How does a small protein grip a helical surface where greasy side chains lie among charged ones? Leucine, valine and methionine favor nonpolar cover, while the nearby lysine, arginine and acidic residues need water or a suitable polar partner. This is the problem posed by a site on an EthD domain-containing protein from Sphingomonadaceae. All structures and binding effects described here are computed predictions, and none is an experimental finding.

Target sequence: MMFKVMWLMKRKAGTSMQDLIDYYESTHSVLGAKLFKENNFRPVKYMRKYLHPMGDPMSEGENSRETEPEYDVAMEMWFHSREDFDRLVEFASSEAVADMIIADERRFLDRERRAVFILEEHETHFG

Starting minibinder, 72 residues: NAKLKRAITREVIEAAPDFVEKQLAAGRANREDVYNSLGDLIAVVKKIEASNDLEEQEKIASDYISYLESQL

Computed backbone of the complex, before any changes:
């Protein structure tokens, strides 16, 4: 059974969605993956899901797409167990590692606009 | 000395992403270059963390930063 965590994050003021994607994919995700791999942490998945706004096709009113989205990216990590996640967080919270991750995040994210969730998935199979 | 070591480490940590951004913006870096540069950062941080000598820590950091500056 998978343990799945999601971070919702907002890009740094004054940057574009493309700036966010470019930096996260070219630099930040690479730093993270390398830190985990070199210290024997292997999440099942490490994914960035960039959130491009669209109008709600099921809207029942004069809803507008002009409201600035609260978040620009949903990052997911998947683990075989909660224990695996907890060990990775303990490592990532160590002084030098936390300093590296946080300093890099400040280059492209607004660290005051984030939310973290444990995912509980329920699925309909059409098949 | 732990406080000073952390400050030295932070100086290194802040330099490498700035260097990587500049190389990417100039079109001088691909994915492998970024991966290697971040690996170098991790290695330098580990060397500083393993050192118990402030002068050695400062030299490791300054040599790394000087090297990055020489590549711009």
């Amino acid at each position: 059974m998978m343990f799945k965590v999601m971070w919702l994050m907002k890009r740094k003021a004054g940057t574009s969605m493309q700036d966010l994607i470019d930096y996260y994919e070219s630099t930040h995700s690479v730093l993270g993956a390398k830190l985990f791999k070199e210290n024997n942490f292997r999440p099942v998945k490490y994914m960035r899901k960039y959130l491009h706004p669209m109008g709600d096709p099921m809207s029942e009113g004069e809803n507008s797409r002009e409201t600035e989205p609260e978040y620009d990216v949903a990052m997911e990590m998947w683990f075989h167990s909660r224990e695996d996640f907890d060990r990775l967080v303990e490592f990532a919270s160590s002084e030098a590692v936390a300093d590296m991750i946080i300093a890099d995040e400040r280059r492209f994210l607004d660290r005051e606009r984030r939310a973290v969730f444990i995912l509980e998935e329920h699925e309909t199979h059409f098949g | 000395n732990a406080k000073l070591k952390r400050a030295i480490t932070r100086e290194v940590i802040e330099a490498a992403p700035d260097f990587v951004e500049k190389q990417l913006a100039a079109g001088r870096a691909n994915r492998e270059d970024v991966y290697n540069s971040l690996g170098d950062l991790i290695a330098v941080v580990k060397k500083i963390e393993a050192s118990n000598d402030l002068e050695e820590q400062e030299k490791i950091a300054s040599d790394y930063i000087s090297y990055l500056e020489s590549q711009l």

The starting design has no reliably modelled position on the target. Each trial makes a substitution in the binder and is compared with the best design so far, initially the starting design.

Trial 1. Would you expect p.Val34Leu to help this binder engage the target?

Prediction: No, it should hinder engagement. Leucine adds a carbon at this position in the binder's second helix and moves the branch point away from the backbone. Placement is uncertain with either residue, so contacts cannot explain the loss. Val34 stays.

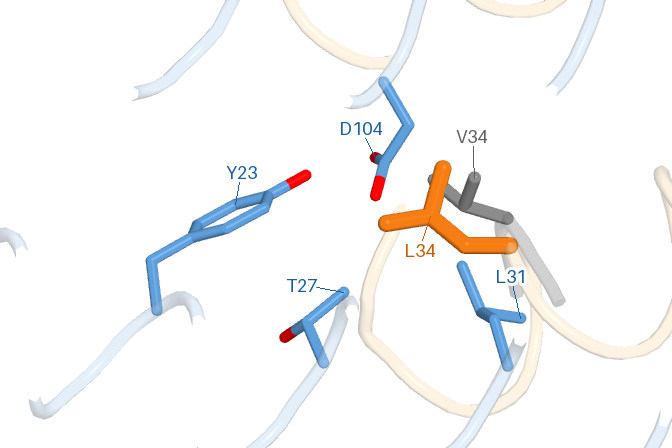
The p.Val34Leu site near target Tyr23, Thr27, Leu31 and Asp104, with the old binder laid onto the new pose, the old side chain gray, the new one orange and target residues blue. Dashes in these pictures mark polar contacts in a single prediction; the text follows the consensus of the predictions, so the two can differ.

Trial 2. Is binding better after p.Val45Trp, or not?

Prediction: Not better; it is worse. A large indole replaces a small branched side chain in the second helix. The extra nonpolar surface produces no dependable docking arrangement, and the substitution is dropped.

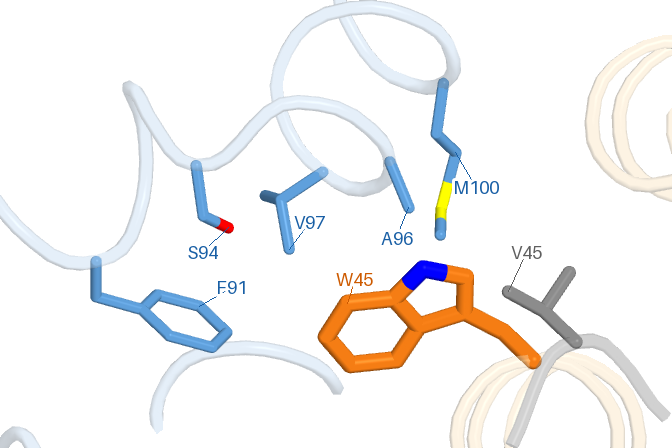
The p.Val45Trp site with target Phe91, Ala96, Val97 and Met100.

Trial 3. Gain, loss or no change from p.Val34Ile?

Prediction: Essentially no change. The modelled isoleucine grazes target Ser26, whereas valine had no trustworthy contacts. Isoleucine keeps valine's branching next to the backbone, which may be why it is tolerated where leucine is not. With no clear gain, Val34 remains.

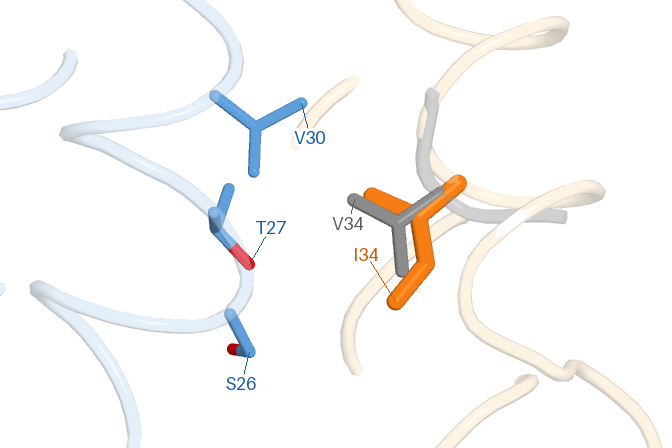
The p.Val34Ile site with target Ser26, Thr27 and Val30.

Trial 4. Does p.Arg31Val sacrifice binding strength?

Prediction: Yes, strength is sacrificed. This second-helix position loses a positive charge and a long, flexible side chain. Neither version docks convincingly, so no particular contact can be blamed. Arg31 is retained.

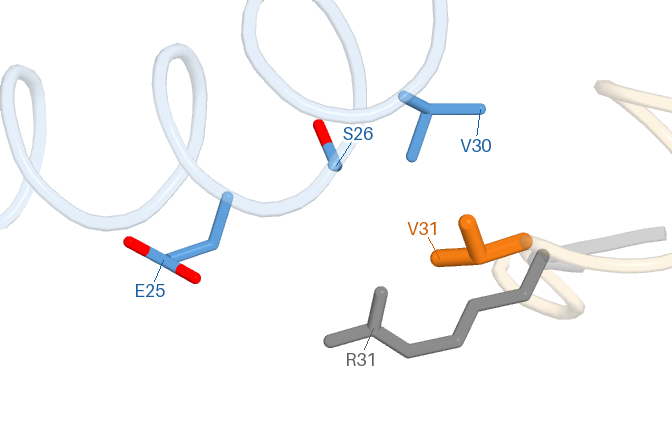
The p.Arg31Val site with target Glu25, Ser26 and Val30.

Trial 5. Can you assess whether p.Val45Ala damages binding to the target?

Prediction: It does; binding suffers. Alanine suits a helix but offers little packing surface, and the binder's placement stays unresolved. Since both a larger and a smaller residue fare worse, valine may be near the preferred size. It is kept.

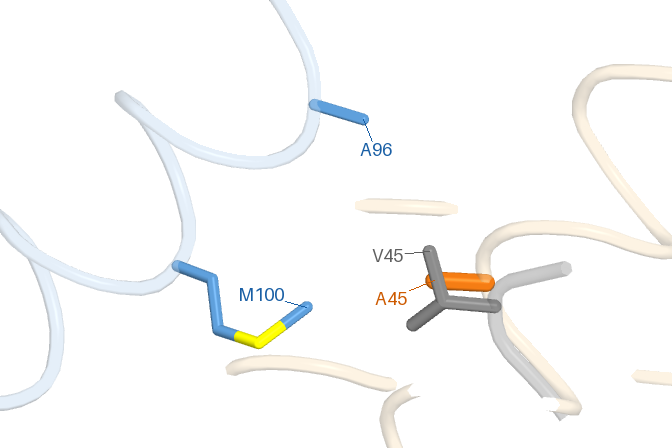
The p.Val45Ala site with target Ala96 and Met100.

Trial 6. Would the p.Ile13Asn variant bind the target better or worse than the best design so far?

Prediction: Worse. A polar amide replaces a hydrocarbon side chain in the first helix. The position may need nonpolar character, though there are no reliable contacts before or after to confirm this. Asparagine is not adopted.

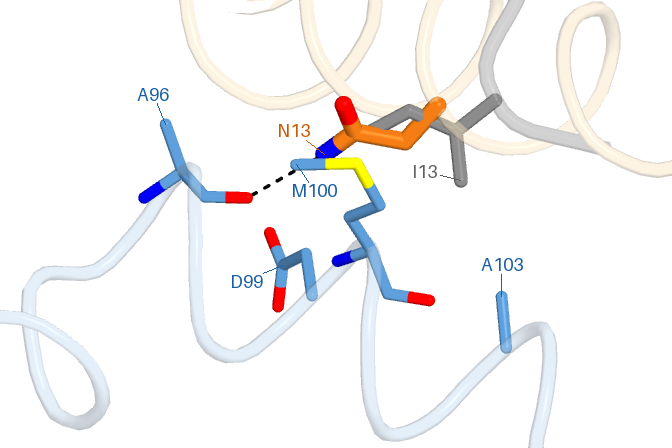
The p.Ile13Asn site with target Ala96, Asp99, Met100 and Ala103.

Trial 7. Would you expect p.Ala16Phe to help the binder engage the target?

Prediction: No, engagement should weaken. The substitution puts an aromatic ring on the first helix, yet the complex remains ill-defined and offers no explanation for the decline. Ala16 stays.

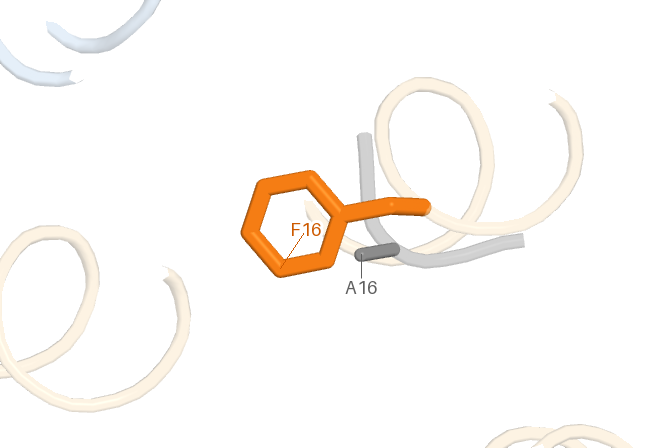
The p.Ala16Phe site, with no target residue near enough to be drawn.

Trial 8. Does binding improve after p.Ile13Met, or not?

Prediction: Better, yes. The previously unsettled binder now takes a credible position, with its Met13 resting against target Met100 and Ala103. Methionine is nonpolar, unlike asparagine, and longer and more flexible than isoleucine, which plausibly lets it reach and conform to this patch. The variant becomes the best design so far.

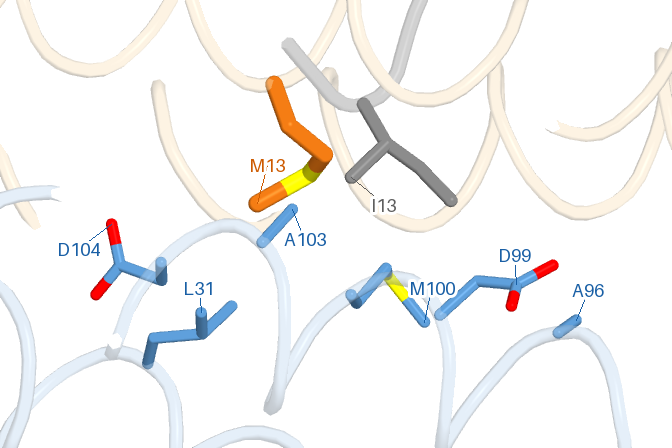
The p.Ile13Met site with target Leu31, Asp99, Met100 and Ala103.

Trial 9. Is it gain, loss or no change with p.Leu24Met?

Prediction: Loss. Leu24, in the binder's first helix, only brushes target Ser26, but with methionine the docking becomes uncertain again. So light a contact hardly explains the result; leucine may also help hold the binder's own shape. It is retained.

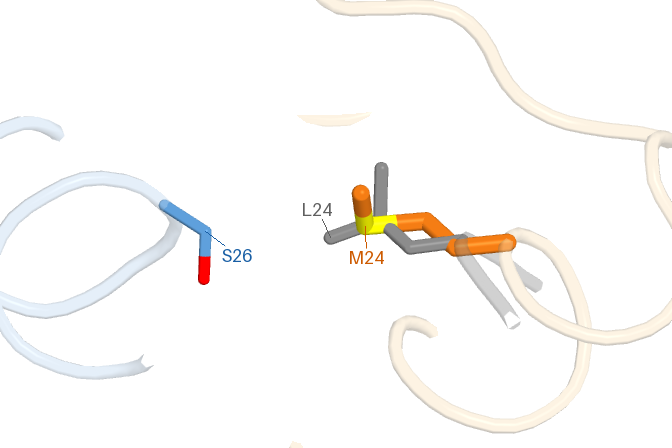
The p.Leu24Met site with target Ser26.

Trial 10. Does p.Ile42Phe cost binding strength?

Prediction: Yes, a great deal. From the binder's second helix, Ile42 nestles against target Leu31, Lys34, Leu35 and Met100. With phenylalanine, no dependable pose remains. The ring is equally suited to a greasy environment, so its bulk and flat shape are the likely trouble. Ile42 stays.

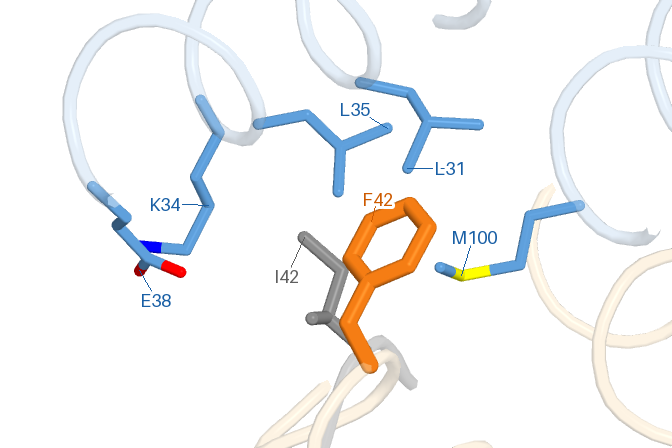
The p.Ile42Phe variant laid onto the earlier design's pose, with target Leu31, Lys34, Leu35 and Met100.

Trial 11. Would you judge that p.Tyr35Phe damages binding?

Prediction: It does; binding suffers severely. Binder Tyr35, also in the second helix, lies against target Lys34, and removing only its hydroxyl leaves the complex unresolved. The hydroxyl may suit the polar surroundings of a lysine, but the modelled contact is packing alone and does not explain so large an effect. Tyrosine is kept.

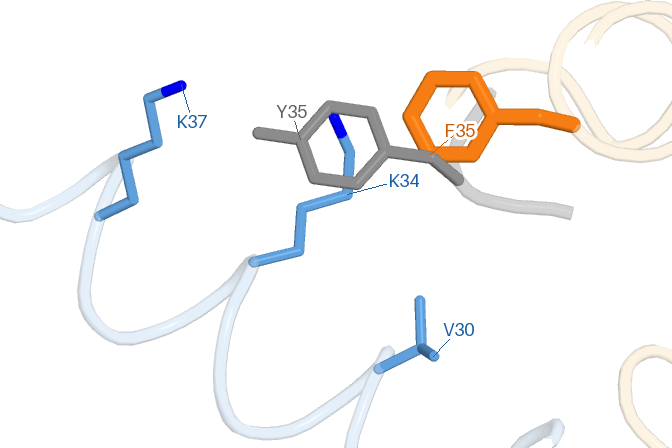
The p.Tyr35Phe variant laid onto the earlier design's pose, with target Val30, Lys34 and Lys37.

Trial 12. Would the p.Ile42Val variant bind better or worse than the best design so far?

Prediction: Far worse. Valine is just one carbon smaller, yet the arrangement that seats Ile42 against target Leu31, Lys34, Leu35 and Met100 is no longer reliably found. Alongside phenylalanine, this suggests a close fit that tolerates neither underfilling nor crowding. Isoleucine remains.

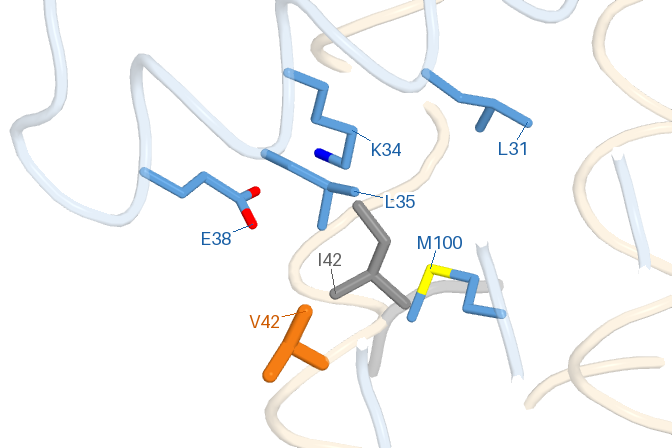
The p.Ile42Val site with target Leu31, Lys34, Leu35 and Met100.

Trial 13. Should p.Glu49Asp help the binder engage the target?

Prediction: Yes, it should help greatly. Glu49, in the second helix, touches target Ala96 but also brings its negative charge close to target Glu95. The shorter aspartate keeps the Ala96 contact without that close approach, so relief of repulsion is the likely benefit. The gain comes despite the loss of a salt bridge between binder Asp18 and target Arg107. Asp49 is carried forward with Met13.

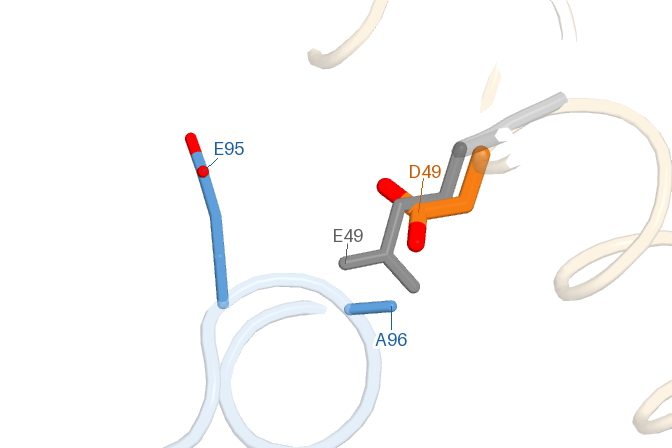
The p.Glu49Asp site with target Glu95 and Ala96.

Trial 14. With Asp49 in place, is binding better after p.Ile42Phe, or not?

Prediction: Not better; much worse. In this background, binder Ile42 contacts target Leu31, Lys34 and Leu35, and the ring again leaves the binder without a clear placement. A more favorable charge arrangement elsewhere apparently cannot compensate for the wrong shape here. The substitution is dropped.

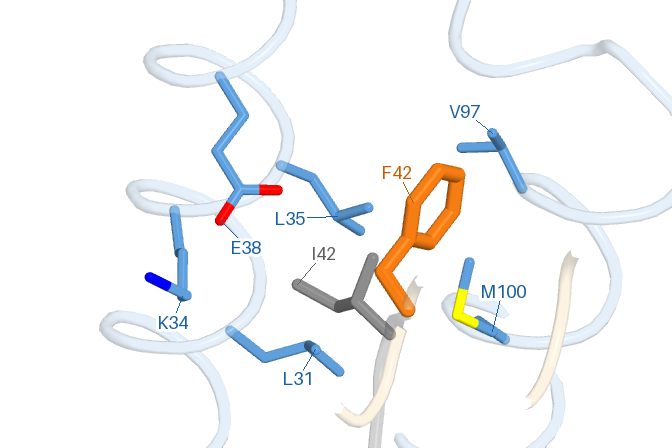
The p.Ile42Phe variant laid onto the earlier design's pose, with target Leu31, Lys34, Leu35, Val97 and Met100.

Trial 15. Gain, loss or no change from p.Ile42Pro?

Prediction: A large loss. The packing against target Leu31, Lys34 and Leu35 gives way to an uncertain complex. Proline has less reach than isoleucine and lacks the backbone NH needed for helical hydrogen bonding, so it probably spoils both the fit and the helix. Ile42 is retained.

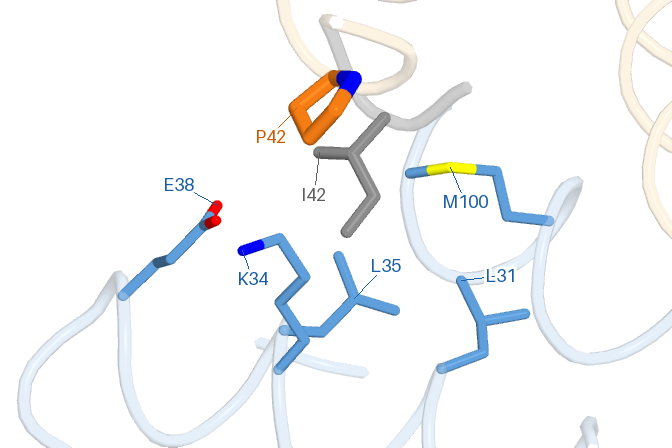
The p.Ile42Pro variant laid onto the earlier design's pose, with target Leu31, Lys34, Leu35 and Met100.

Trial 16. Is binding strength sacrificed by p.Arg6Glu?

Prediction: Yes, heavily. Arg6, early in the binder's first helix, forms a salt bridge with target Glu95 and leans on target Asp99. Glutamate would face both acids with a like charge, presumably turning attraction into repulsion, and the variant has no convincing docked position. Arg6 stays.

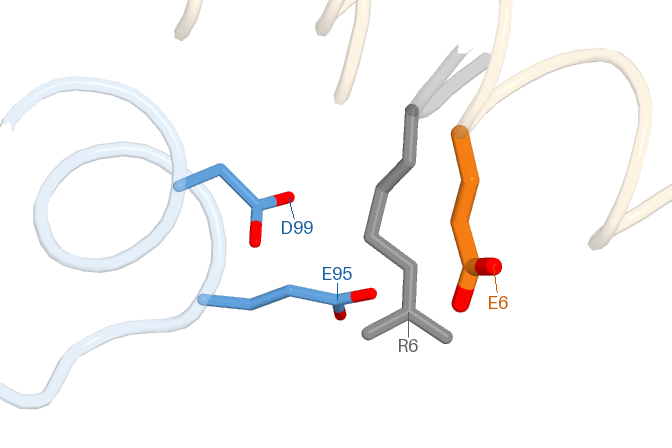
The p.Arg6Glu site with target Glu95 and Asp99.

Trial 17. Can you assess whether p.Pro17Phe damages binding?

Prediction: It doesn't; binding improves greatly. Pro17, in the first helix, touches target Tyr23 and Arg107. Phenylalanine gives up Tyr23 and instead spans target Leu31, Ala103, Asp104 and Arg107. The ring seems well sized to cover this partly nonpolar area, and removing proline may also steady the helix.

Other modelled contacts shift as well. Binder Asp18 regains its salt bridge with target Arg107, and binder Arg10 no longer sits close to the like charge of target Arg106. Binder Met13 trades target Ala103 for Asp99, and binder Leu24 settles against target Ser26, while a backbone hydrogen bond between binder Glu14 and target Arg107 is lost. The benefit may therefore extend beyond the ring itself. Phe17 joins Met13 and Asp49.

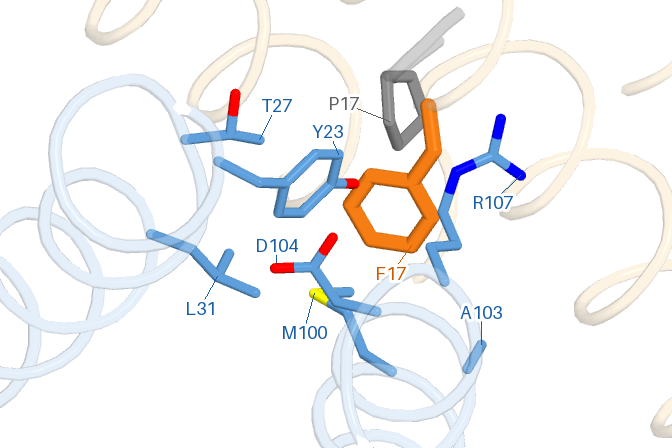
The p.Pro17Phe site with target Tyr23, Leu31, Ala103, Asp104 and Arg107.

Trial 18. Would the p.Arg31Ile variant bind better or worse than the best design so far?

Prediction: Worse. Binder Arg31 lies against target Val30, whereas isoleucine only skims target Glu25 and Val30. As with valine earlier, a short branched residue seems a poor stand-in for arginine, though lost reach and lost charge cannot be separated. Arginine is kept.

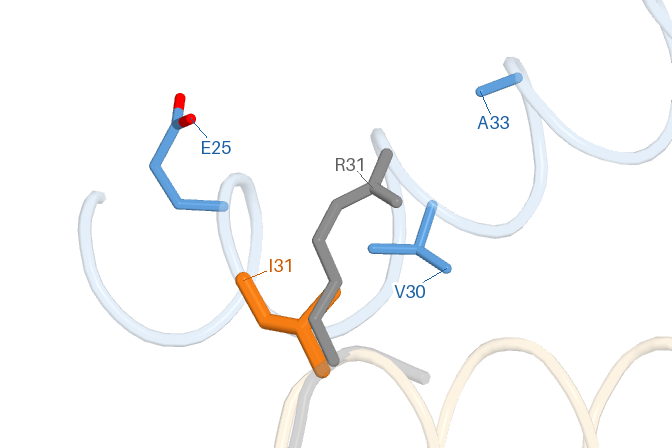
The p.Arg31Ile site with target Glu25, Val30 and Ala33.

Trial 19. Would you expect p.Phe17Trp to help the binder engage the target?

Prediction: No, it should strongly hinder engagement. Binder Phe17 fits against target Leu31, Ala103, Asp104 and Arg107, but with tryptophan the complex cannot be placed reliably. The space that favors a phenyl ring over proline is probably too tight for an indole. Phe17 stays.

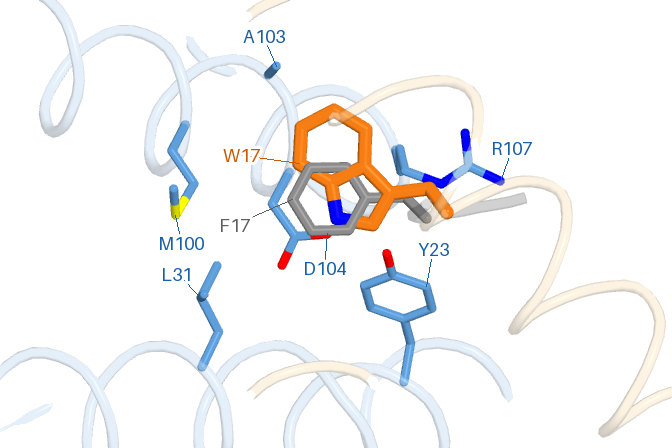
The p.Phe17Trp site with target Tyr23, Leu31, Ala103, Asp104 and Arg107.

The best design overall is p.Ile13Met + p.Pro17Phe + p.Glu49Asp. It is predicted to bind far better than the starting design, through an interface modelled with confidence.

Final sequence: NAKLKRAITREVMEAAFDFVEKQLAAGRANREDVYNSLGDLIAVVKKIDASNDLEEQEKIASDYISYLESQL

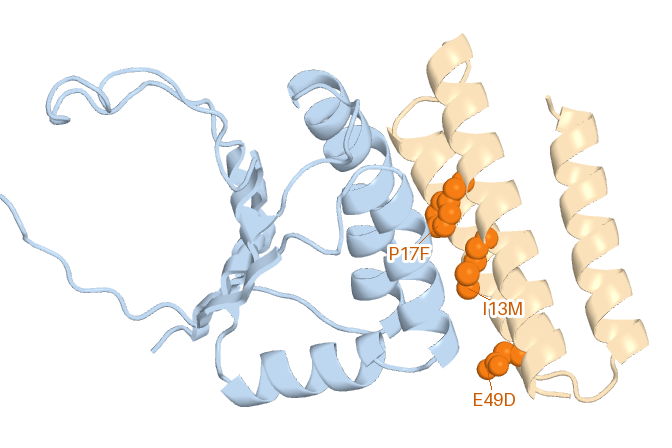
The whole final complex, with the target pale blue, the binder pale orange and the side chains that differ from the start shown as orange spheres.

What does this target want from a binder? The predictions favor closely fitted nonpolar side chains over target Leu31, Leu35, Met100 and Ala103. On the binder, that means flexible methionine at 13, phenylalanine at 17 and isoleucine at 42, with Leu41 and Val45 adding cover on target Met100. Binder Arg31, Val34, Tyr35 and Leu38 gather around target Val30, and binder Leu24 meets target Ser26. Of these, Leu38 and Leu41 are untested by substitution.

Around that center, the predictions favor complementary charges. Binder Arg6 pairs with target Glu95 and Asp99, binder Arg10 with Asp99, and binder Glu14, Asp18 and Glu21 with target Arg107; among these, only Arg6 is tested directly. At binder position 49, the shorter aspartate is preferred, apparently because it keeps clear of target Glu95.

The models argue against an acid at binder position 6, a polar amide at 13, proline or tryptophan at 17, and short branched residues at 31. They also disfavor removing the Tyr35 hydroxyl or changing the size of Ile42 or Val45. Against this target, added hydrophobic bulk appears to pay only where its shape fits.